# Side-chain chemistry at a nanobody interface with Imm1

The site considered here on the immunity protein Imm1 of Actinokineospora alba poses a mixed chemical problem. Its strands and loops place aromatic and aliphatic side chains among acidic ones, so a binder must cover nonpolar surface while accommodating carboxylates that are costly to strip of water. All structures are computed, and every effect comes from comparing predicted interfaces, with nothing measured.

Target sequence: MHVLTTTAPFGATLRTTDGGGVASELVVGIHDNRGALYYSDDTGSWYTHGPTPDDHGPVYAEVDFPDHSEIPAADIRAALTEYVHKQARPIGVTWKQDPFAG

Starting nanobody: QVQLQESGGGLVQAGGSLRLSCAASGTVSPLDPMGWYRQAPGKEREFVAAIRGTLATNYADSVKGRFTISRDNAKNTVYLQMNSLKPEDTAVYYCAVNVWRSSSGEETRYWGQGTQVTVSS

Numbering is sequential along each chain and follows no antibody scheme. Replacements are always in the nanobody, and the residues they contact belong to Imm1. Each step modifies the running best, initially the starting design.

## 1. Pro30Lys, Leu31Trp, Pro33Ala and Arg52Tyr

In CDR1, Pro30 grazes the target's Val63, Leu31 rests against Val27, Tyr38, Val63 and Phe65, and Pro33 meets Phe100. In CDR2, Arg52 lies against Tyr38 and Phe100, hydrogen-bonds to Tyr47 and forms a salt bridge with Asp98.

Predicted affinity worsens greatly, and the starting design is kept. No reliable pose emerges. Lost charge, added bulk and a loop loosened by removing prolines could each contribute.

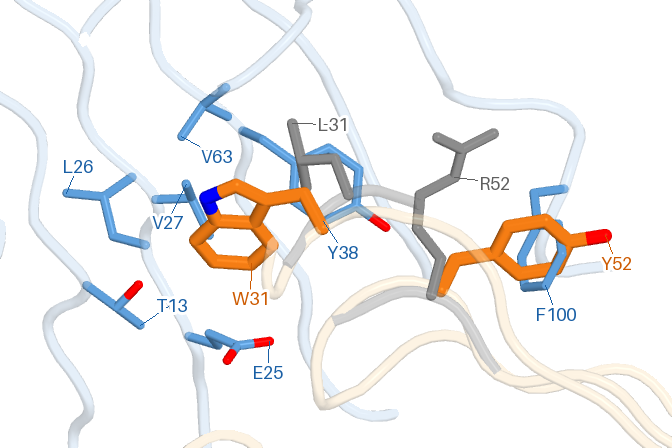
Leu31Trp and Arg52Tyr laid onto the earlier pose near Val27, Tyr38 and Phe100, with old side chains gray, new ones orange and target residues blue. Here and below, any dashes link polar atoms that lie close in one sampled model; a bond that most other predictions lack is treated as absent in the text.

## 2. Arg52Lys

Arg52, the partner of the target's Tyr47 and Asp98, now changes alone. The variant is predicted to be a far stronger binder and becomes the running best.

Lysine preserves the hydrogen bond, salt bridge and aromatic contacts while adding packing against Tyr47 and Asp98. The nanobody's Leu31 also reaches Tyr47. A compact ammonium group probably fits among these rings more easily than a broad guanidinium.

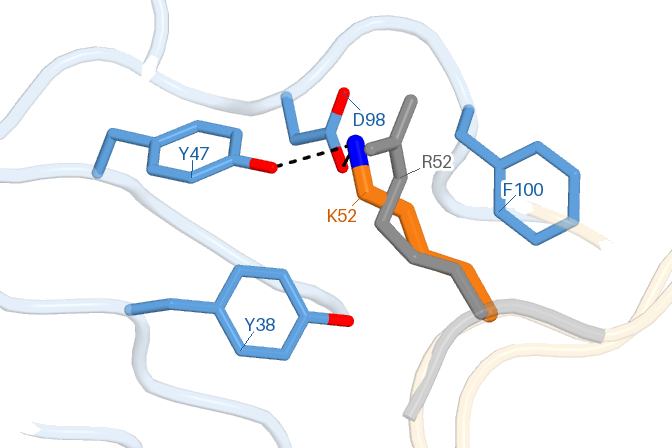
Arg52Lys with the target's Tyr38, Tyr47, Asp98 and Phe100.

## 3. Lys52Ser

Lys52 contacts the target's Tyr38, Tyr47, Asp98 and Phe100. Its replacement appears highly detrimental to predicted binding, so lysine stays.

The complex cannot be placed with confidence. Serine is presumably too short to cover the rings, and it has no charge to offer Asp98.

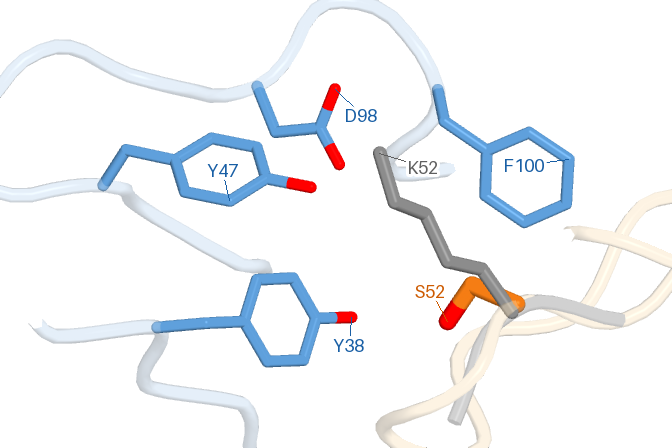
Lys52Ser laid onto the earlier pose beside the target's Tyr38, Tyr47, Asp98 and Phe100.

## 4. Gly53Asp

Gly53 in CDR2 makes only glancing contact with the target's Glu25. With aspartate, computed affinity falls steeply, and the variant is set aside.

No dependable pose is found. Repulsion from Glu25 is plausible, although simply adding a side chain may be the difficulty.

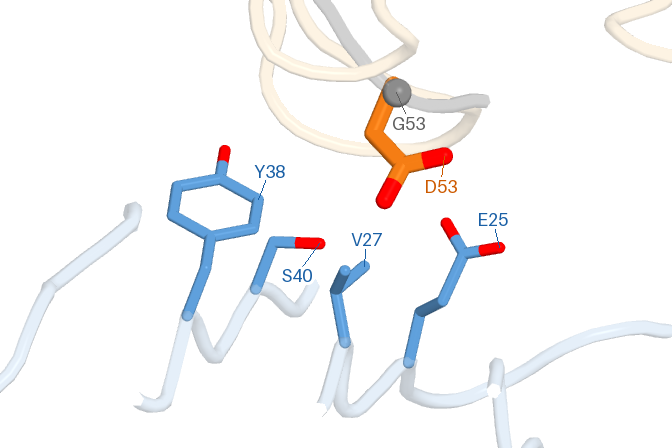
Gly53Asp with the target's Glu25, Val27, Tyr38 and Ser40.

## 5. Gly53Tyr

The same glycine beside the target's Glu25 now receives a neutral ring. This variant is a far weaker binder in the model, and glycine is retained.

Again the pose is uncertain. Charge cannot explain both results, which suggests that this position lacks room or needs a backbone conformation that favors glycine.

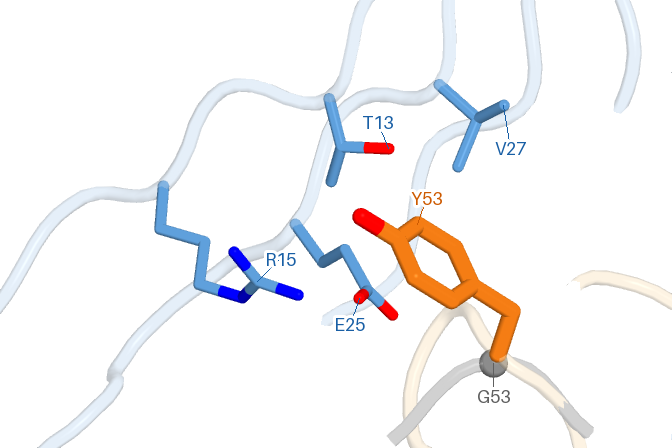
Gly53Tyr laid onto the earlier pose near the target's Thr13, Arg15, Glu25 and Val27.

## 6. Lys52Arg, Thr54Ser, Leu55Ile and Val99Ile

Lys52 occupies the aromatic cluster by the target's Asp98. Its CDR2 neighbor Thr54 packs against Glu25 and hydrogen-bonds to it through backbone and side chain, while Leu55 covers Val22, Ser24, Glu25 and Ser40. Val99 in CDR3 has no persistent partner.

The combination appears detrimental to predicted binding and is dropped. Arginine keeps the salt bridge but loses Tyr47, and serine keeps the hydrogen bonds without the packing. Ile55 adds Asp41, while Ile99 still finds no steady contact. Given step 2, arginine is the likeliest cause, though it is not isolated here.

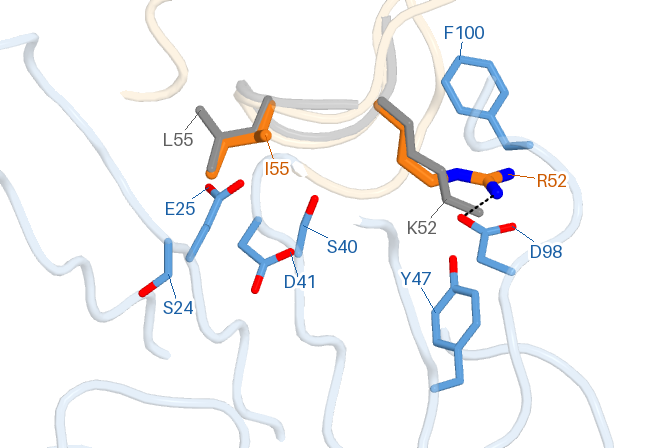
Leu55Ile and Lys52Arg with the target's Ser24, Glu25, Ser40, Asp41, Tyr47, Asp98 and Phe100.

## 7. Asn58Lys and Trp100Tyr

Asn58 in CDR2 hydrogen-bonds to the backbone of the target's Phe100, and Trp100 in CDR3 leans on Asp64. Modelled affinity improves, and both replacements are carried forward.

Lys58 keeps the hydrogen bond and adds packing on Phe100, whereas Tyr100 only brushes Asp64 through Asp67. The nanobody's Ser102 gains a hydrogen bond to the backbone of the target's Pro58. Better coverage of Phe100 or a resettled CDR3 could account for the gain.

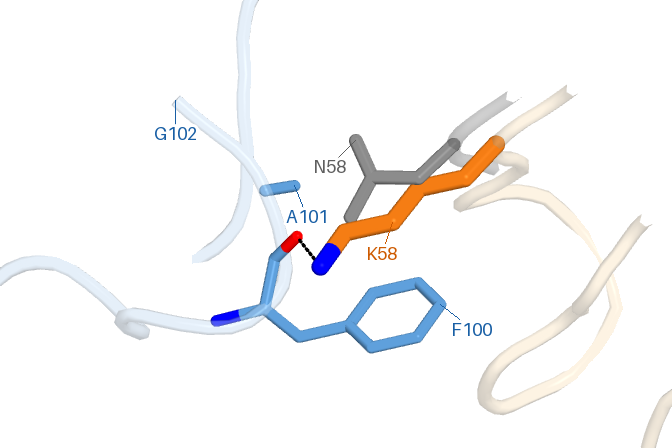
Asn58Lys with the target's Phe100, Ala101 and Gly102.

## 8. Ile51Ala

Ile51 in CDR2 scarcely reaches the target's Phe100. The alanine variant is predicted to be the weaker binder and is not kept.

Alanine's contact is equally marginal, but the nanobody's Thr54 and Leu55 stop packing on Glu25, and its Thr27 leaves Glu62. Thr54 does gain a hydrogen bond to Arg15. Isoleucine may therefore act indirectly, supporting the loop from within the nanobody.

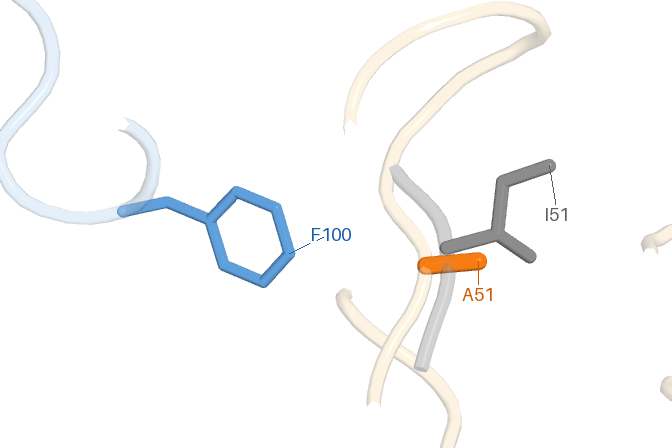
Ile51Ala beside the target's Phe100.

## 9. Ser102Gln

Ser102 in CDR3 lies against the target's Gly57, Pro58 and Asp64, hydrogen-bonding to Asp64 and the Pro58 backbone. The replacement appears inconsequential for predicted binding, and serine remains.

Glutamine keeps the main-chain bond to Asp64, reaches Val59, and redirects its side-chain bonds to Asp67 and the Phe65 backbone. The nanobody's Thr27 and Thr54 lose packing. Gains and losses seem to balance.

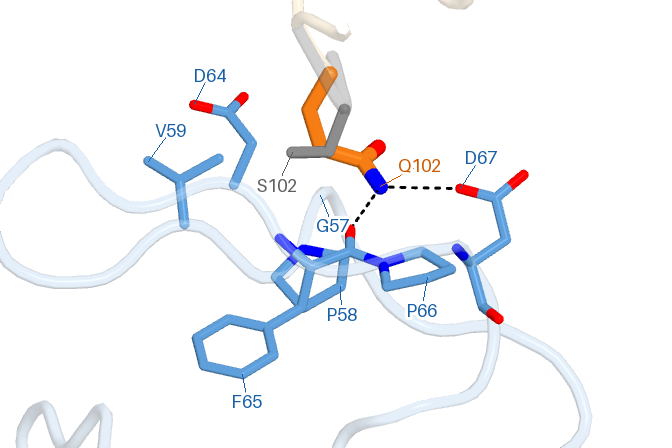
Ser102Gln with the target's Gly57, Pro58, Val59 and Asp64 through Asp67.

## 10. Pro33Ala and Thr54Arg

Pro33 touches the target's Phe100, and Thr54 holds Glu25 through packing and hydrogen bonds. Computed affinity worsens, leaving the running best unchanged.

Ala33 still meets Phe100. Arg54 keeps its packing and backbone bond to Glu25, but loses the side-chain bond and sits near the target's Arg15. Repulsion may be responsible, although the loss of proline's rigidity cannot be excluded.

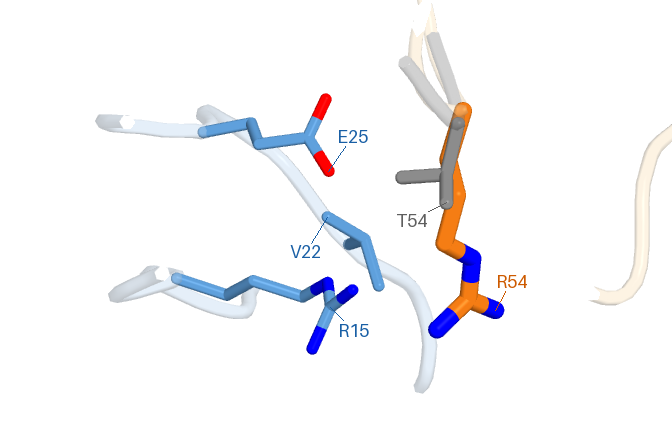
Thr54Arg with the target's Arg15, Val22 and Glu25.

## 11. Leu55Ile, Ala56Gln, Ser102Ala and Ser103Leu

In CDR2, Leu55 covers the target's Val22, Ser24, Glu25 and Ser40, and Ala56 meets Phe100. In CDR3, Ser102 bonds to Pro58 and Asp64, while Ser103 skims His56, Gly57 and Asp64. The variant is the stronger binder by prediction and becomes the running best.

Ile55 exchanges Ser40 for Asp41. Gln56 hydrogen-bonds to Ser40 and the backbones of Asp41 and Gly44, and packs against Gly44, Ser45 and Phe100. Ala102 retains its packing and main-chain bond to Asp64, and Leu103 settles on the target's His56 and Val59. The new polar network and nonpolar cover plausibly outweigh the lost serine bonds, but no single replacement can be credited.

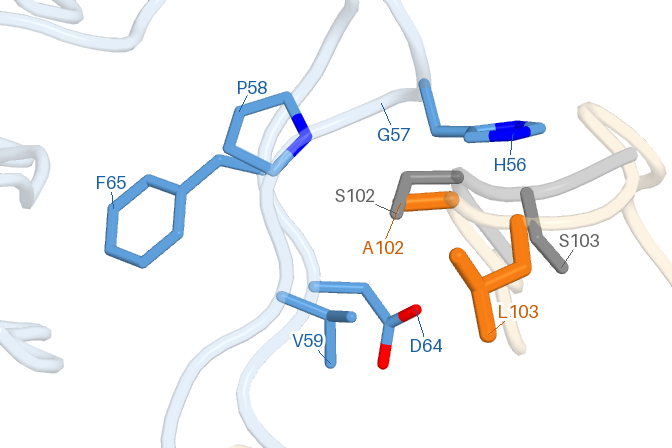
Ser102Ala and Ser103Leu with the target's His56 through Val59, Asp64 and Phe65.

## 12. Leu31Phe

Leu31 sits among the target's Val27, Tyr38, Val63 and Phe65. Phenylalanine appears highly detrimental to modelled binding and is not adopted.

The ring keeps these contacts and adds Tyr47 and Asp64, so the contacts alone do not explain the decline. A rigid ring may strain a space suited to leucine or crowd the Asp64 carboxylate.

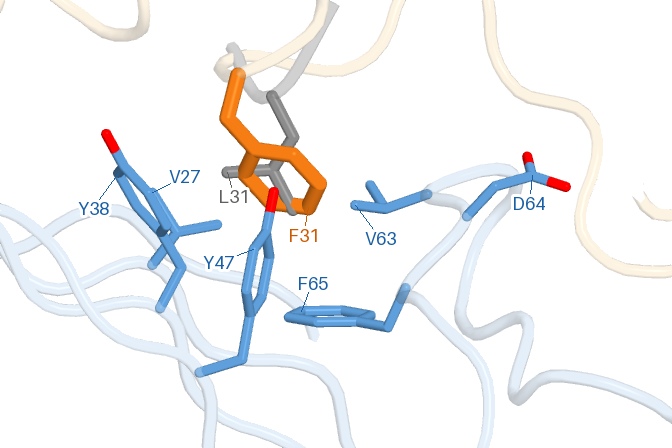
Leu31Phe with the target's Val27, Tyr38, Tyr47, Val63, Asp64 and Phe65.

## 13. Thr27Ser

Thr27 in CDR1 rests against the target's Glu62. Predicted affinity is essentially maintained, and the running best keeps threonine.

Serine makes only faint contact with Glu62, suggesting that the packing supplied by threonine's methyl group matters little.

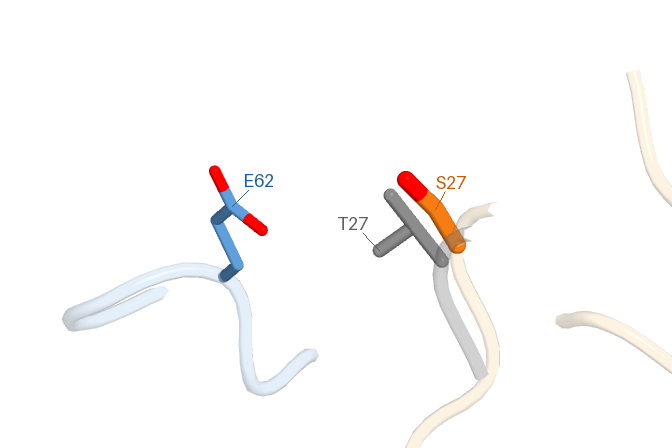
Thr27Ser beside the target's Glu62.

## 14. Ile55His and Ala102Asp

Ile55 covers the target's Val22, Ser24, Glu25 and Asp41, while Ala102 lies against Gly57, Pro58 and Asp64. This variant is expected to be a far weaker binder and is discarded.

His55 gains Ala23 but loses Ser24 and Glu25. Asp102 forfeits alanine's packing and backbone bond and approaches the target's Asp67, while the nanobody's Asp32 comes close to Asp64. Repulsion along this acidic loop and poorer strand coverage may both contribute.

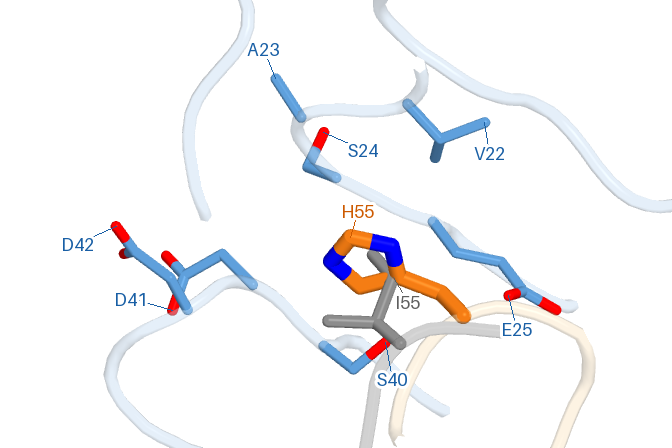
Ile55His with the target's Val22 through Glu25 and Ser40 through Asp42.

## 15. Lys52Met and Lys58Arg

Lys52 bonds to the target's Tyr47 and Asp98 and touches Tyr38 and Phe100, the latter also contacted by Lys58. The pair appears severely detrimental to predicted binding, so both lysines stay.

No credible pose results. Methionine approximates lysine's length without its charge, which points to the lost polar bonds, although Arg58 may share responsibility.

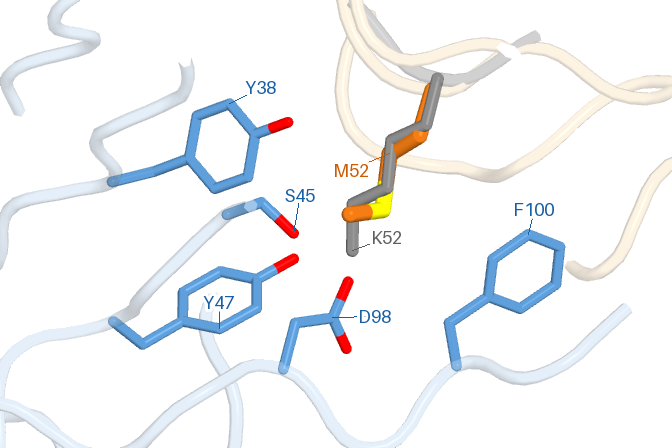
Lys52Met with the target's Tyr38, Ser45, Tyr47, Asp98 and Phe100.

## 16. Leu31Phe and Pro33Leu

Leu31 occupies the patch around the target's Val27 and Phe65, and Pro33 meets Phe100. Computed affinity drops sharply, and neither replacement is kept.

Phe31 adds Asp64 and Leu33 still meets Phe100, but in CDR2, Lys52 loses its hydrogen bond to Tyr47 and Gln56 its bonds to Ser40 and Gly44. Extra bulk in CDR1 may disturb the neighboring loop. Since Phe31 alone is strongly unfavorable, the role of Leu33 remains unresolved.

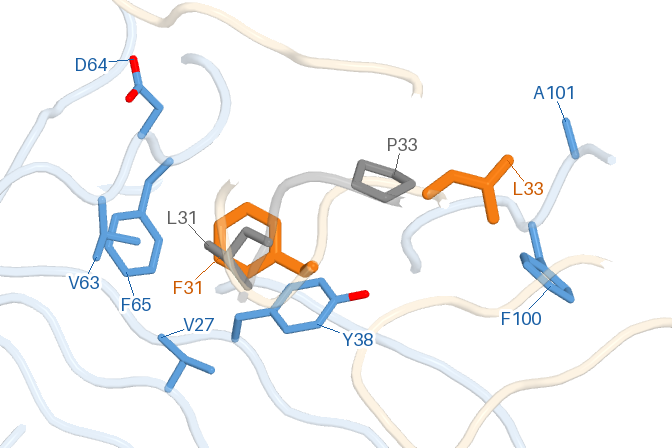
Leu31Phe and Pro33Leu with the target's Val27, Tyr38, Val63 through Phe65, Phe100 and Ala101.

## What Imm1 asks of a binder

The best design overall comes from step 11 and carries Arg52Lys, Leu55Ile, Ala56Gln, Asn58Lys, Trp100Tyr, Ser102Ala and Ser103Leu. It is predicted to bind far better than the starting design, with a confidently modelled interface.

Final nanobody: QVQLQESGGGLVQAGGSLRLSCAASGTVSPLDPMGWYRQAPGKEREFVAAIKGTIQTKYADSVKGRFTISRDNAKNTVYLQMNSLKPEDTAVYYCAVNVYRALSGEETRYWGQGTQVTVSS

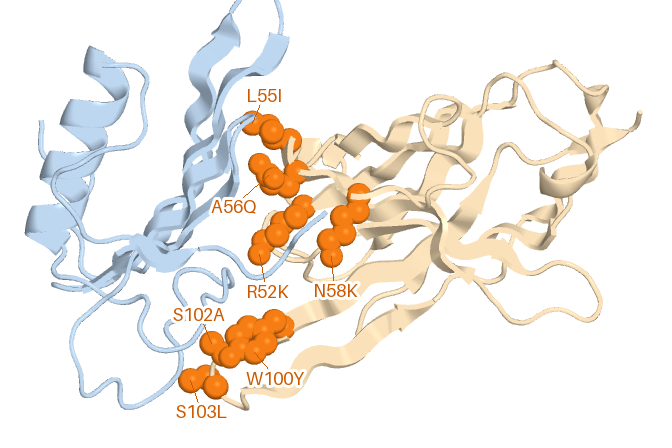
The final complex, with the target pale blue, the nanobody pale orange and side chains that differ from the start shown as orange spheres.

The predictions most clearly favor a long, slender cation at nanobody position 52, where lysine pairs with the target's Asp98 amid Tyr38, Tyr47 and Phe100. They also favor leucine at 31 for the patch around Val27 and Phe65, glycine at 53, and a supporting isoleucine at 51.

Evidence from combined replacements supports Thr54 against the target's Glu25, a branched aliphatic residue at 55, Gln56 bonding around Ser40, Pro33 and Lys58 against Phe100, and Leu103 over His56 and Val59. Position 102 accepts the neutral residues tried, whose backbone bonds to Asp64, and position 27 tolerates serine or threonine.

The predictions disfavor aromatic bulk at 31, aspartate or tyrosine at 53, and loss of charge at 52. Less certainly, they argue against a cation near the target's Arg15 or an anion near its Asp64 and Asp67. At this site, additional contacts appear to help only when shape and charge also fit.